# Reading an antibody interface with YqfC, mutation by mutation

The target is YqfC, a sporulation protein from Thermoactinomycetaceae.

Target sequence: MRKIGDHLKKTASNWLDIPQDVATNVPRVMITGSHRVHVVNHLGVVRFRDTEIRIKTVKETLFITGKGLTIQAIHSEELWVEGEIAEVKFGE

The site lies mostly on strands. It includes a hydrophobic group (V45, F48, I71, I74), the aromatic W80, and polar or charged residues such as H35, R36, Q72, E82 and E84. The binder is an antibody Fv.

Starting sequences: VH: QVQLVQSGAEVKKPGSSVKVSCKASGGSFINRPLHWVRQAPGQGLEYLGYIIMALEIANYNEKFKGRVTITADKSTSTAYMELSSLRSEDTAVYYCARLDFSSFFNDGDYWGQGTMVTVSS VL: DVVMTQSPLSLPVTLGQPASISCRSSQSVDPSSGGTTLYWFQQRPGQSPRRLIYKISNRDSGVPDRFSGSGSGTDFTLKISRVEAEDVGVYYCMQRHASNLTFGQGTKLEIK

Predicted structure:
């Protein structure tokens, strides 16, 4: 398996190269079953592995862990993760 | 309208590399996975990997043991697949495709026209 | 590694008769997990592939209702209730699991 993270060493603030409005709302996270996470009001993806995706928000980092994680789509305000979800938590 | 247009056919010698391009137009392809699949003459489909161009994140089929590299140029909405250390069994038509596996979007699939790569001595 | 095994590999059919294609996966497909599911693709002669069935049994837009997918666990079936001339081509099952896609060998459908 090839390491995905070679391109993820860039800082979170510029790594999507997508204009961001300053969010006034906290992130909204919708979990469907154990296979899909929909995140609204994110500030970008700061780490991507098939076992862990880290998403920046206004105050905290959102951690999604599991197996076979993929990003099905990502936009300036929303993103969708699919895979076998084990854990969704906020930290740091 | 949505299109995936690939680079033209190539003839290569064993041990060399090939880089196939896939230009997306008529829709946003940078935000969703773009997949690469190949098909040897008279054979089935074989998966190579994908890229999410907006993130410059690629994933690969382990079967290629680091021979494949998938990259993108977001400004031109173009993805590239490079296969190195070519062997005769790498002779195939190479496709790029946007495959919708999400239950949210379900807007079908889009395939490039294919790029024939012939590896011969 | 996942292995997808199709049978038959060659399927000659008389026009108007039913056709059935089997696909067996070396790993169980659990639609509730979200990370793994099963798809069917059609490739007509000289054309790029197209998706026919997604998530085991759902037809893509524009796919005739004579096509149906079914199955669970490791065993899956694509059925064509009445074969038409436009159905000639190769059919592939595919299992999506994590970031990887594994195709079956293909079943070549021909008109007798």
């Amino acid at each position: 398996m090839r390491k995905i993270g070679d391109h993820l060493k860039k800082t979170a603030s510029n790594w999507l190269d997508i204009p961001q409005d300053v969010a006034t709302n906290v992130p909204r996270v919708m979990i469907t079953g154990s296979h899909r996470v929909h995140v609204v009001n994110h500030l970008g993806v700061v780490r991507f592995r098939d076992t862990e995706i880290r998403i920046k928000t206004v105050k905290e980092t959102l951690f999604i862990t599991g197996k076979g994680l993929t990003i099905q789509a990502i936009h300036s305000e929303e993103l969708w993760v699919e895979g076998e979800i084990a854990e969704v938590k906020f930290g740091e | 309208q949505v299109q995936l247009v690939q680079s033209g056919a190539e003839v290569k010698k064993p041990g060399s590399s090939v880089k196939v391009s896939c230009k997306a137009s008529g829709g946003s392809f940078i935000n969703r996975p773009l997949h690469w699949v190949r098909q040897a003459p008279g054979q089935g489909l074989e998966y190579l990997g994908y890229i999410i161009m907006a993130l410059e994140i690629a994933n690969y089929n382990e079967k290629f043991k680091g021979r494949v590299t998938i990259t993108a140029d977001k400004s031109t909405s173009t993805a590239y697949m490079e296969l190195s250390s070519l062997r005769s069994e790498d002779t195939a038509v190479y496709y790029c495709a946007r495959l919708d596996f999400s239950s949210f979007f379900n807007d079908g699939d889009y395939w490039g026209q294919g790029t024939m790569v012939t590896v011969s001595s | 590694d996942v292995v997808m095994t199709q049978s038959p590999l060659s399927l000659p059919v008389t026009l108007g008769q039913p056709a059935s294609i089997s696909c067996r996966s070396s790993q169980s497909v659990d639609p509730s997990s979200g990370g793994t599911t099963l798809y069917w693709f059609q490739q007509r002669p000289g054309q790029s592939p197209r998706r026919l069935i997604y998530k085991i049994s759902n037809r893509d837009s524009g796919v005739p209702d004579r096509f149906s997918g079914s199955g669970s666990g490791t065993d899956f079936t694509l059925k064509i209730s009445r074969v038409e001339a436009e159905d000639v081509g190769v059919y592939y099952c595919m299992q999506r699991h994590a970031s990887n896609l594994t195709f079956g060998q293909g079943t070549k459908l021909e008109i007798k």

Binder residues are marked VH or VL and numbered sequentially along each chain; unmarked residues belong to the target. Each variant is compared with the parent sequence, the best design up to that point. All structures and binding effects are model predictions, and experiments might show otherwise.

## VH F104D + VL S33Y

VH F104 in CDR-H3 rests against R36 and W80, while VL S33 in CDR-L1 grazes H35. The variant scores below the parent sequence and cannot be placed reliably. Losing an aromatic ring beside W80 is a plausible cause, though neither mutation is isolated.

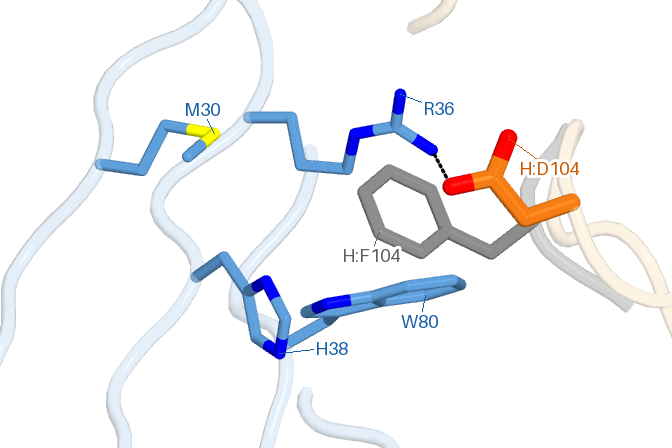
VH F104D near M30, R36, H38 and W80, with the old side chain gray, the new one orange and target residues blue. Only one of the repeated predictions is pictured each time, with dashes for its possible hydrogen bonds; some don't hold up in repeat predictions, and the text doesn't count them.

## VH Y50E + VH I52L

In CDR-H2, VH Y50 skims F48 and T70, and VH I52 contacts I71. The modelled interaction hardly changes. Leucine reaches both I71 and I74, but glutamate finds no lasting partner, and VH S102 lets go of Q72 and E82. A gain and a loss may be cancelling.

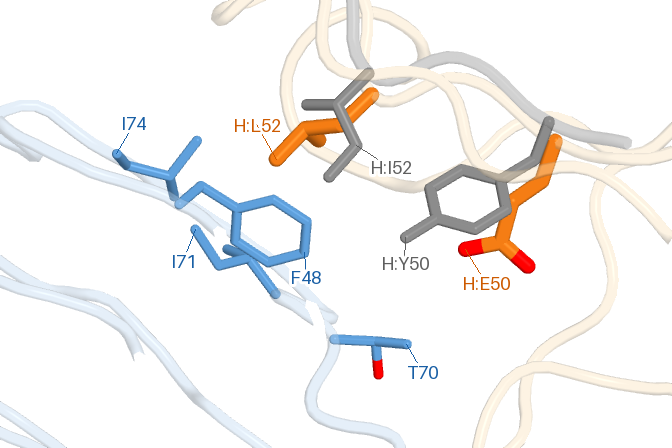
VH Y50E + VH I52L with F48, T70, I71 and I74.

## VH I52L

Here only VH I52, the neighbor of I71, changes. The modelled interaction gets much stronger, and this variant becomes the parent sequence. Leucine again adds I74, while VH N31 and VH R32 gain hydrogen bonds to the target backbone at I74 and Q72, respectively. Branching farther from the main chain probably fits this hydrophobic surface better. By comparison, VH Y50E appears to have erased that benefit.

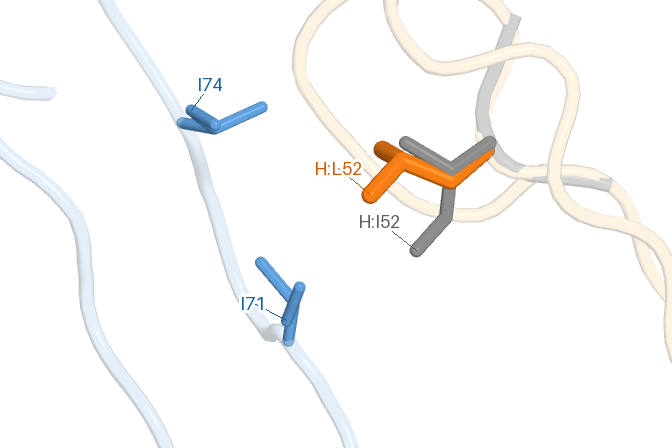
VH I52L beside I71 and I74, with the old binder overlaid on the new pose.

## VH F105L + VL A98N

VH F105 in CDR-H3 covers A73 and W80, and VL A98 in CDR-L3 sits against G68. The pair is computed to be unfavorable. Asparagine keeps G68, but leucine only brushes A73, and the newly gained hydrogen bonds disappear. Reduced packing on W80 may contribute, but so may the light-chain change.

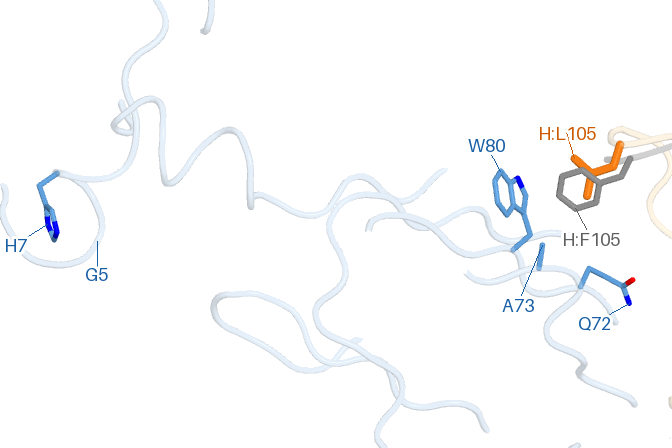
VH F105L with G5, H7, Q72, A73 and W80.

## VH I57Y + VH N106P

VH I57 in CDR-H2 leans on F48, whereas VH N106 in CDR-H3 has no stable contact. This variant scores level with the parent sequence. Tyrosine keeps F48, and proline stays off the target. Elsewhere, VL K55 comes near the similarly charged R36 and VH R32 loses its bond to Q72, possibly offsetting any benefit.

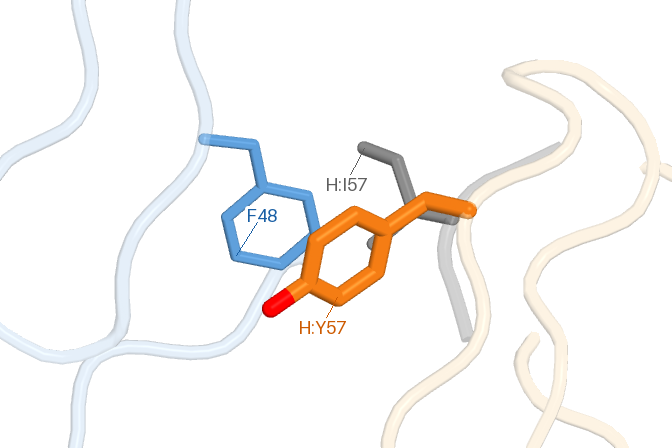
VH I57Y beside F48.

## VH I57Y + VL A98Y

VH I57 touches F48, and VL A98 touches only G68. Replacing both with tyrosine is computed to be favorable, and both mutations are carried forward. VL Y98 spans K67, G68 and E84 and hydrogen-bonds to E84. VH Y57 retains F48, while VH L55 gains F48 and VH F104 gains V81. The longer reach of VL Y98 is an attractive explanation, although neither tyrosine is tested alone.

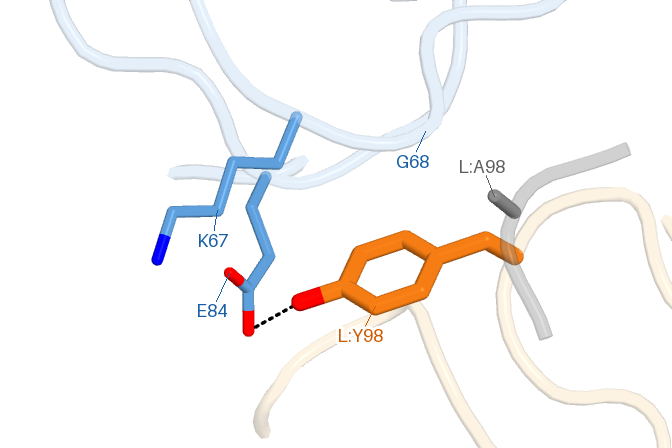
VL A98Y with K67, G68 and E84.

## VH Y50A + VH Y57E

VH Y50 lightly contacts F48 and T70, and VH Y57 lies against F48. The variant scores far below the parent sequence, with no dependable pose. Removing both rings probably strips cover from F48, and glutamate would bring negative charge toward the target's D50.

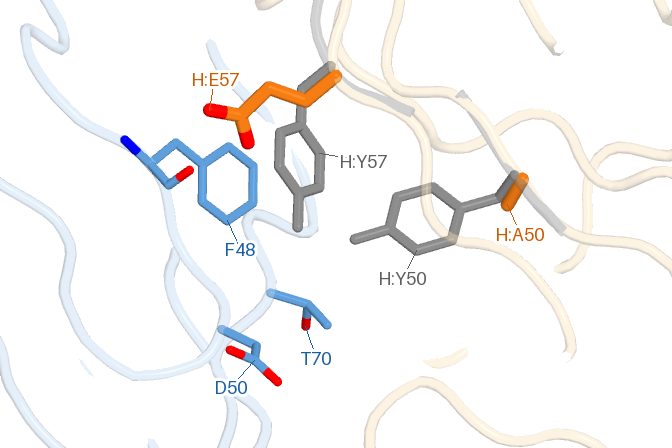
VH Y50A + VH Y57E overlaid on the earlier pose, with F48, D50 and T70.

## VH N31S

VH N31 in CDR-H1 contacts I74 and H75, bonding to the I74 backbone through both its main chain and its side chain. The swap is computed to be neutral and is not kept. Serine preserves the main-chain bond and the H75 contact, suggesting that backbone pairing matters more here than the amide.

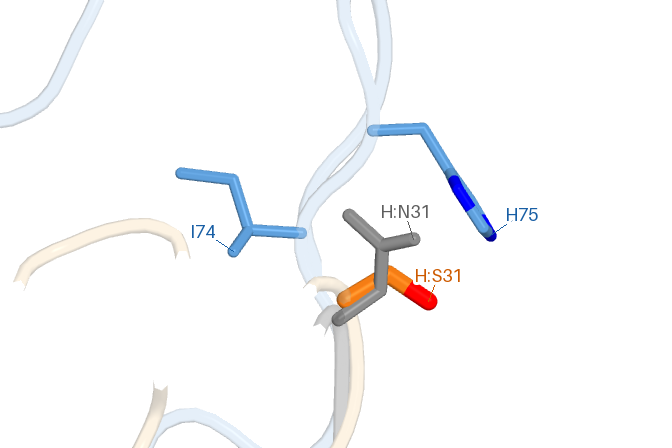
VH N31S with I74 and H75.

## VH F105S + VL S33D

VH F105 now lies against Q72, A73 and W80, while VL S33 skims H35, G83 and E84. The modelled interaction stays about the same. Serine makes no lasting contact, and aspartate just reaches H35. VH F104 trades R36 and V81 for A73, and VL Y98 trades K67 for G83. This rearrangement may compensate, so the ring at VH 105 seems dispensable in some settings, and its loss alone may not explain the earlier VH F105L result.

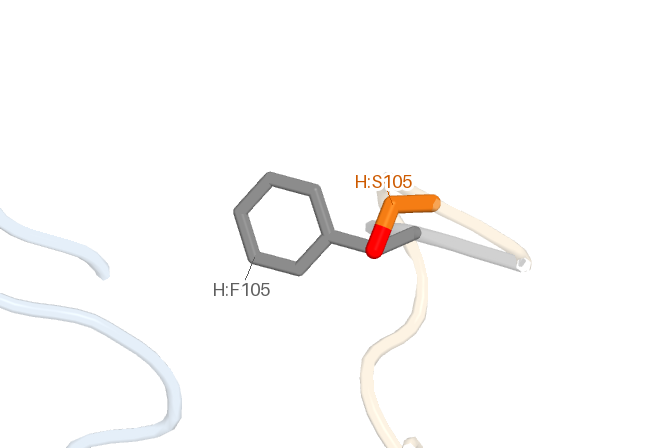
VH F105S, with the old binder overlaid on the new pose and no target residue near enough to draw.

## VH S103N + VL Y98H

VH S103 in CDR-H3 hydrogen-bonds to R36 and E82, and VL Y98 contacts K67, G68 and E84. The variant scores alongside the parent sequence, which stays. Histidine retains K67, G68 and the E84 bond, apparently standing in for tyrosine. Asparagine disengages, while VH S102 switches from packing against Q72 to bonding with it. The contacts do not explain why losing the serine's bonds costs so little.

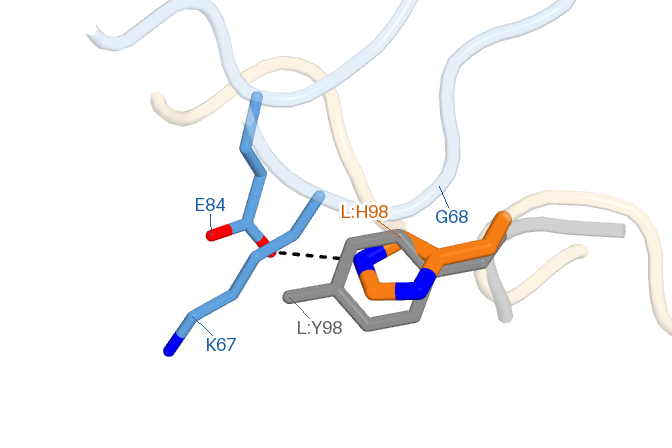
VL Y98H with K67, G68 and E84.

## VH L55S + VH S102E

VH L55 in CDR-H2 nestles among V45, F48 and I74, and VH S102 in CDR-H3 meets Q72. The modelled interaction gets much weaker, and no reliable pose emerges. Serine is probably too small and polar for the hydrophobic patch, while glutamate could be repelled by E82. Either might dominate.

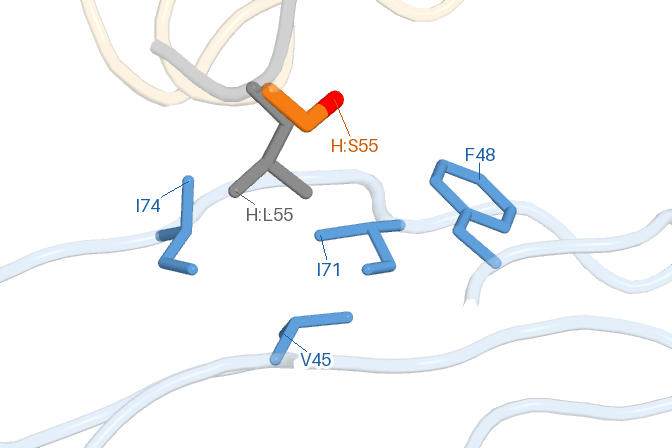
VH L55S overlaid on the earlier pose, with V45, F48, I71 and I74.

## VH L52V + VH S103T

VH L52 bridges I71 and I74, and VH S103 bonds to R36 and E82. Together the mutations are computed to be strongly unfavorable. Threonine still bonds to both partners, but valine loses I74 and scarcely reaches I71. The shortened hydrophobic side chain is therefore the likelier cause.

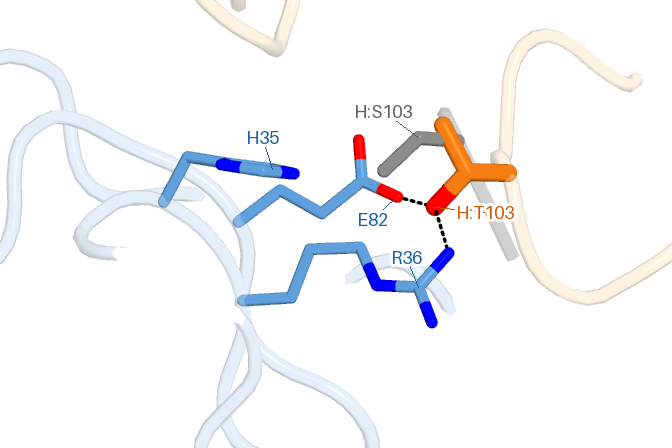
VH S103T with H35, R36 and E82.

## VH N31R + VL Y98G

VH N31 sits against I74 and H75, and VL Y98 stretches across K67, G68 and E84. This variant scores below the parent sequence. Arginine keeps the packing and main-chain pairing, though not the side-chain bond, whereas glycine merely grazes G68 and T70. Losing the tyrosine's surface and its E84 bond probably matters more.

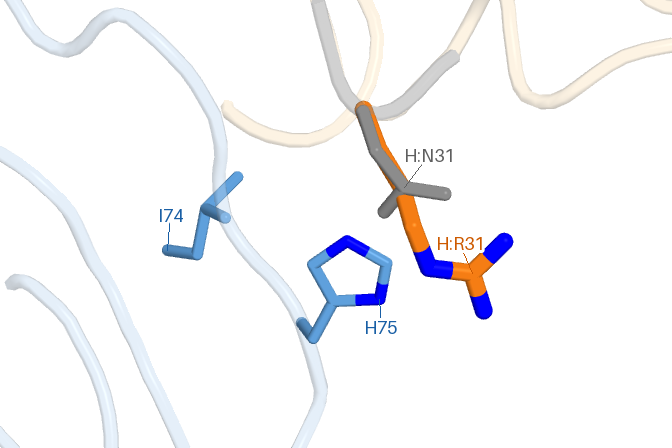
VH N31R with I74 and H75.

## VL R96S

VL R96 in CDR-L3 forms a salt bridge with E82. With this single mutation, the modelled interaction becomes far weaker and the pose is uncertain. Serine has neither arginine's charge nor its reach, which suggests that the salt bridge anchors the complex.

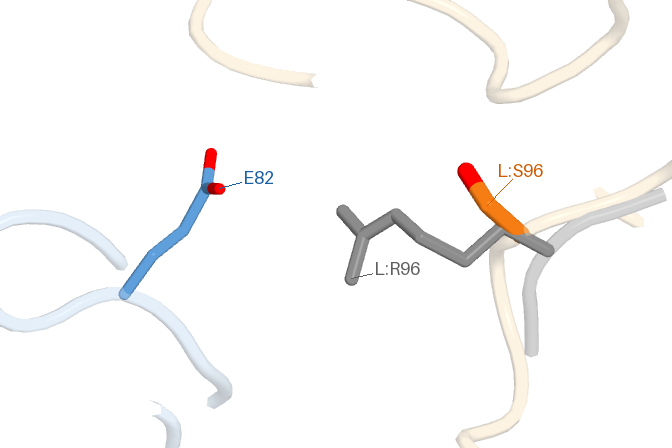
VL R96S overlaid on the earlier pose, with E82.

## VH S103T

VH S103, the hydrogen-bonding partner of R36 and E82, now changes alone. The computed effect is about neutral, so serine stays. Threonine's hydroxyl preserves the bonds, and extra packing against E82 brings no evident benefit. This points to VH L52V as the source of the large loss when the two were combined.

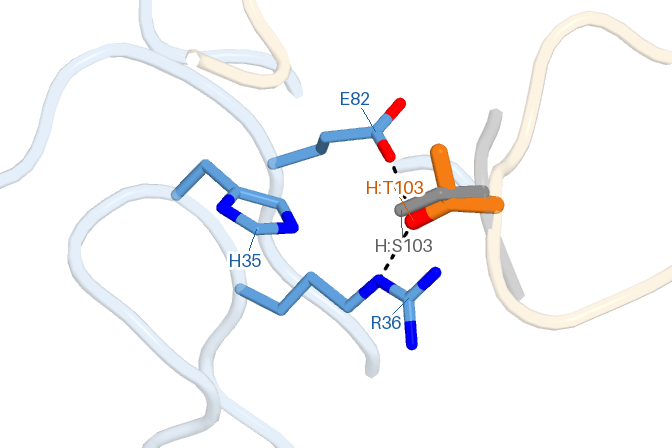
VH S103T beside H35, R36 and E82.

## VH F29V + VL G35L

Neither VH F29 in CDR-H1 nor VL G35 in CDR-L1 holds a steady contact with the target. The variant scores above the parent sequence and replaces it. Leucine lies across H35, E82, G83 and E84, and VL S33 settles against H35, although VL Y98 loses K67. Valine remains out of contact. Filling unused space with leucine is the likely gain, but an indirect effect of VH F29V cannot be excluded.

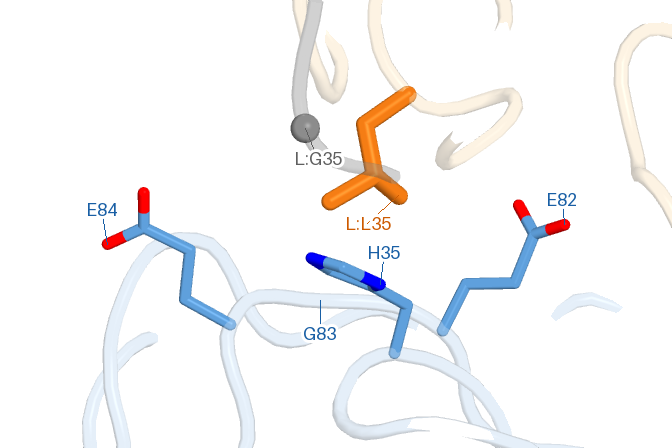
VL G35L with H35, E82, G83 and E84.

## VH L52M + VH S103E

VH L52 contacts I71 and I74, while VH S103 engages R36 and E82. The modelled interaction gets weaker. Methionine keeps only I71 and glutamate makes just glancing contact with R36 and E82, though the VL S33 backbone gains a bond to R36. Poorer hydrophobic fit and an acid beside E82 could both contribute.

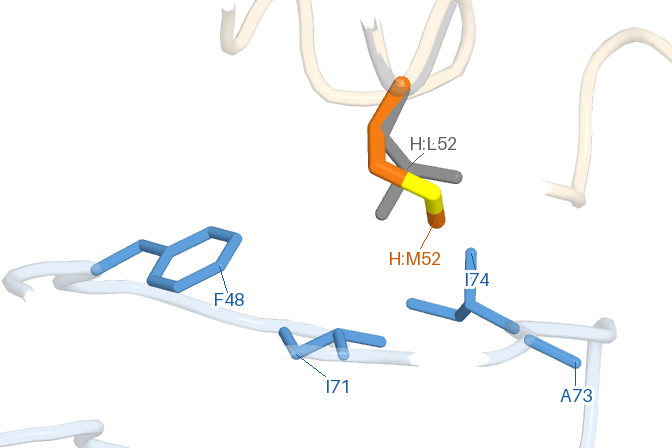
VH L52M with F48, I71, A73 and I74.

## The best design and what YqfC wants

The best design carries VH F29V + VH I52L + VH I57Y + VL G35L + VL A98Y. It scores far above the start, and its interface is predicted with confidence.

Final sequences: VH: QVQLVQSGAEVKKPGSSVKVSCKASGGSVINRPLHWVRQAPGQGLEYLGYILMALEYANYNEKFKGRVTITADKSTSTAYMELSSLRSEDTAVYYCARLDFSSFFNDGDYWGQGTMVTVSS VL: DVVMTQSPLSLPVTLGQPASISCRSSQSVDPSSGLTTLYWFQQRPGQSPRRLIYKISNRDSGVPDRFSGSGSGTDFTLKISRVEAEDVGVYYCMQRHYSNLTFGQGTKLEIK

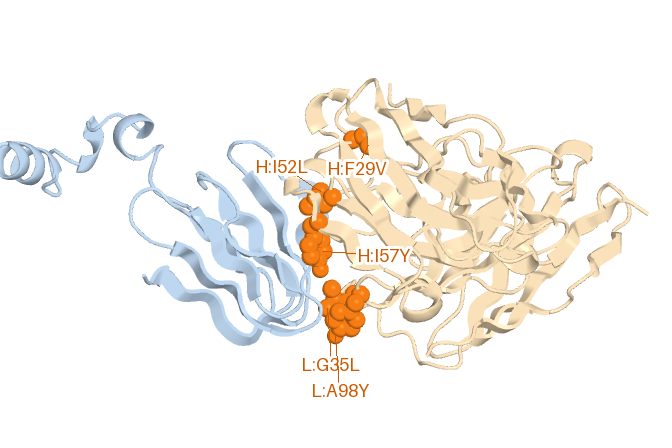
The final complex, with the target pale blue, the binder pale orange and side chains that differ from the start as orange spheres.

The predictions most clearly favor leucine at VH 52, reaching both I71 and I74, and arginine at VL 96, paired with E82. Single mutations support both.

Paired mutations give less direct support to a hydrophobic VH 55, tyrosines at VH 50 and VH 57 around F48, and an aromatic VH 104 against R36 and W80. They also favor leucine at VL 35 and a hydrogen-bonding ring at VL 98, extending the interface toward E84. VH 31, VH 103 and VH 105 look more tolerant, with backbone pairing persisting at VH 31 and a small hydroxyl side chain preserving the bonds at VH 103.

The predictions argue against shortening VH 52, removing the charge at VL 96 or reducing VL 98 to glycine. They also suggest avoiding acids around F48 and at VH 102 to VH 104, near E82.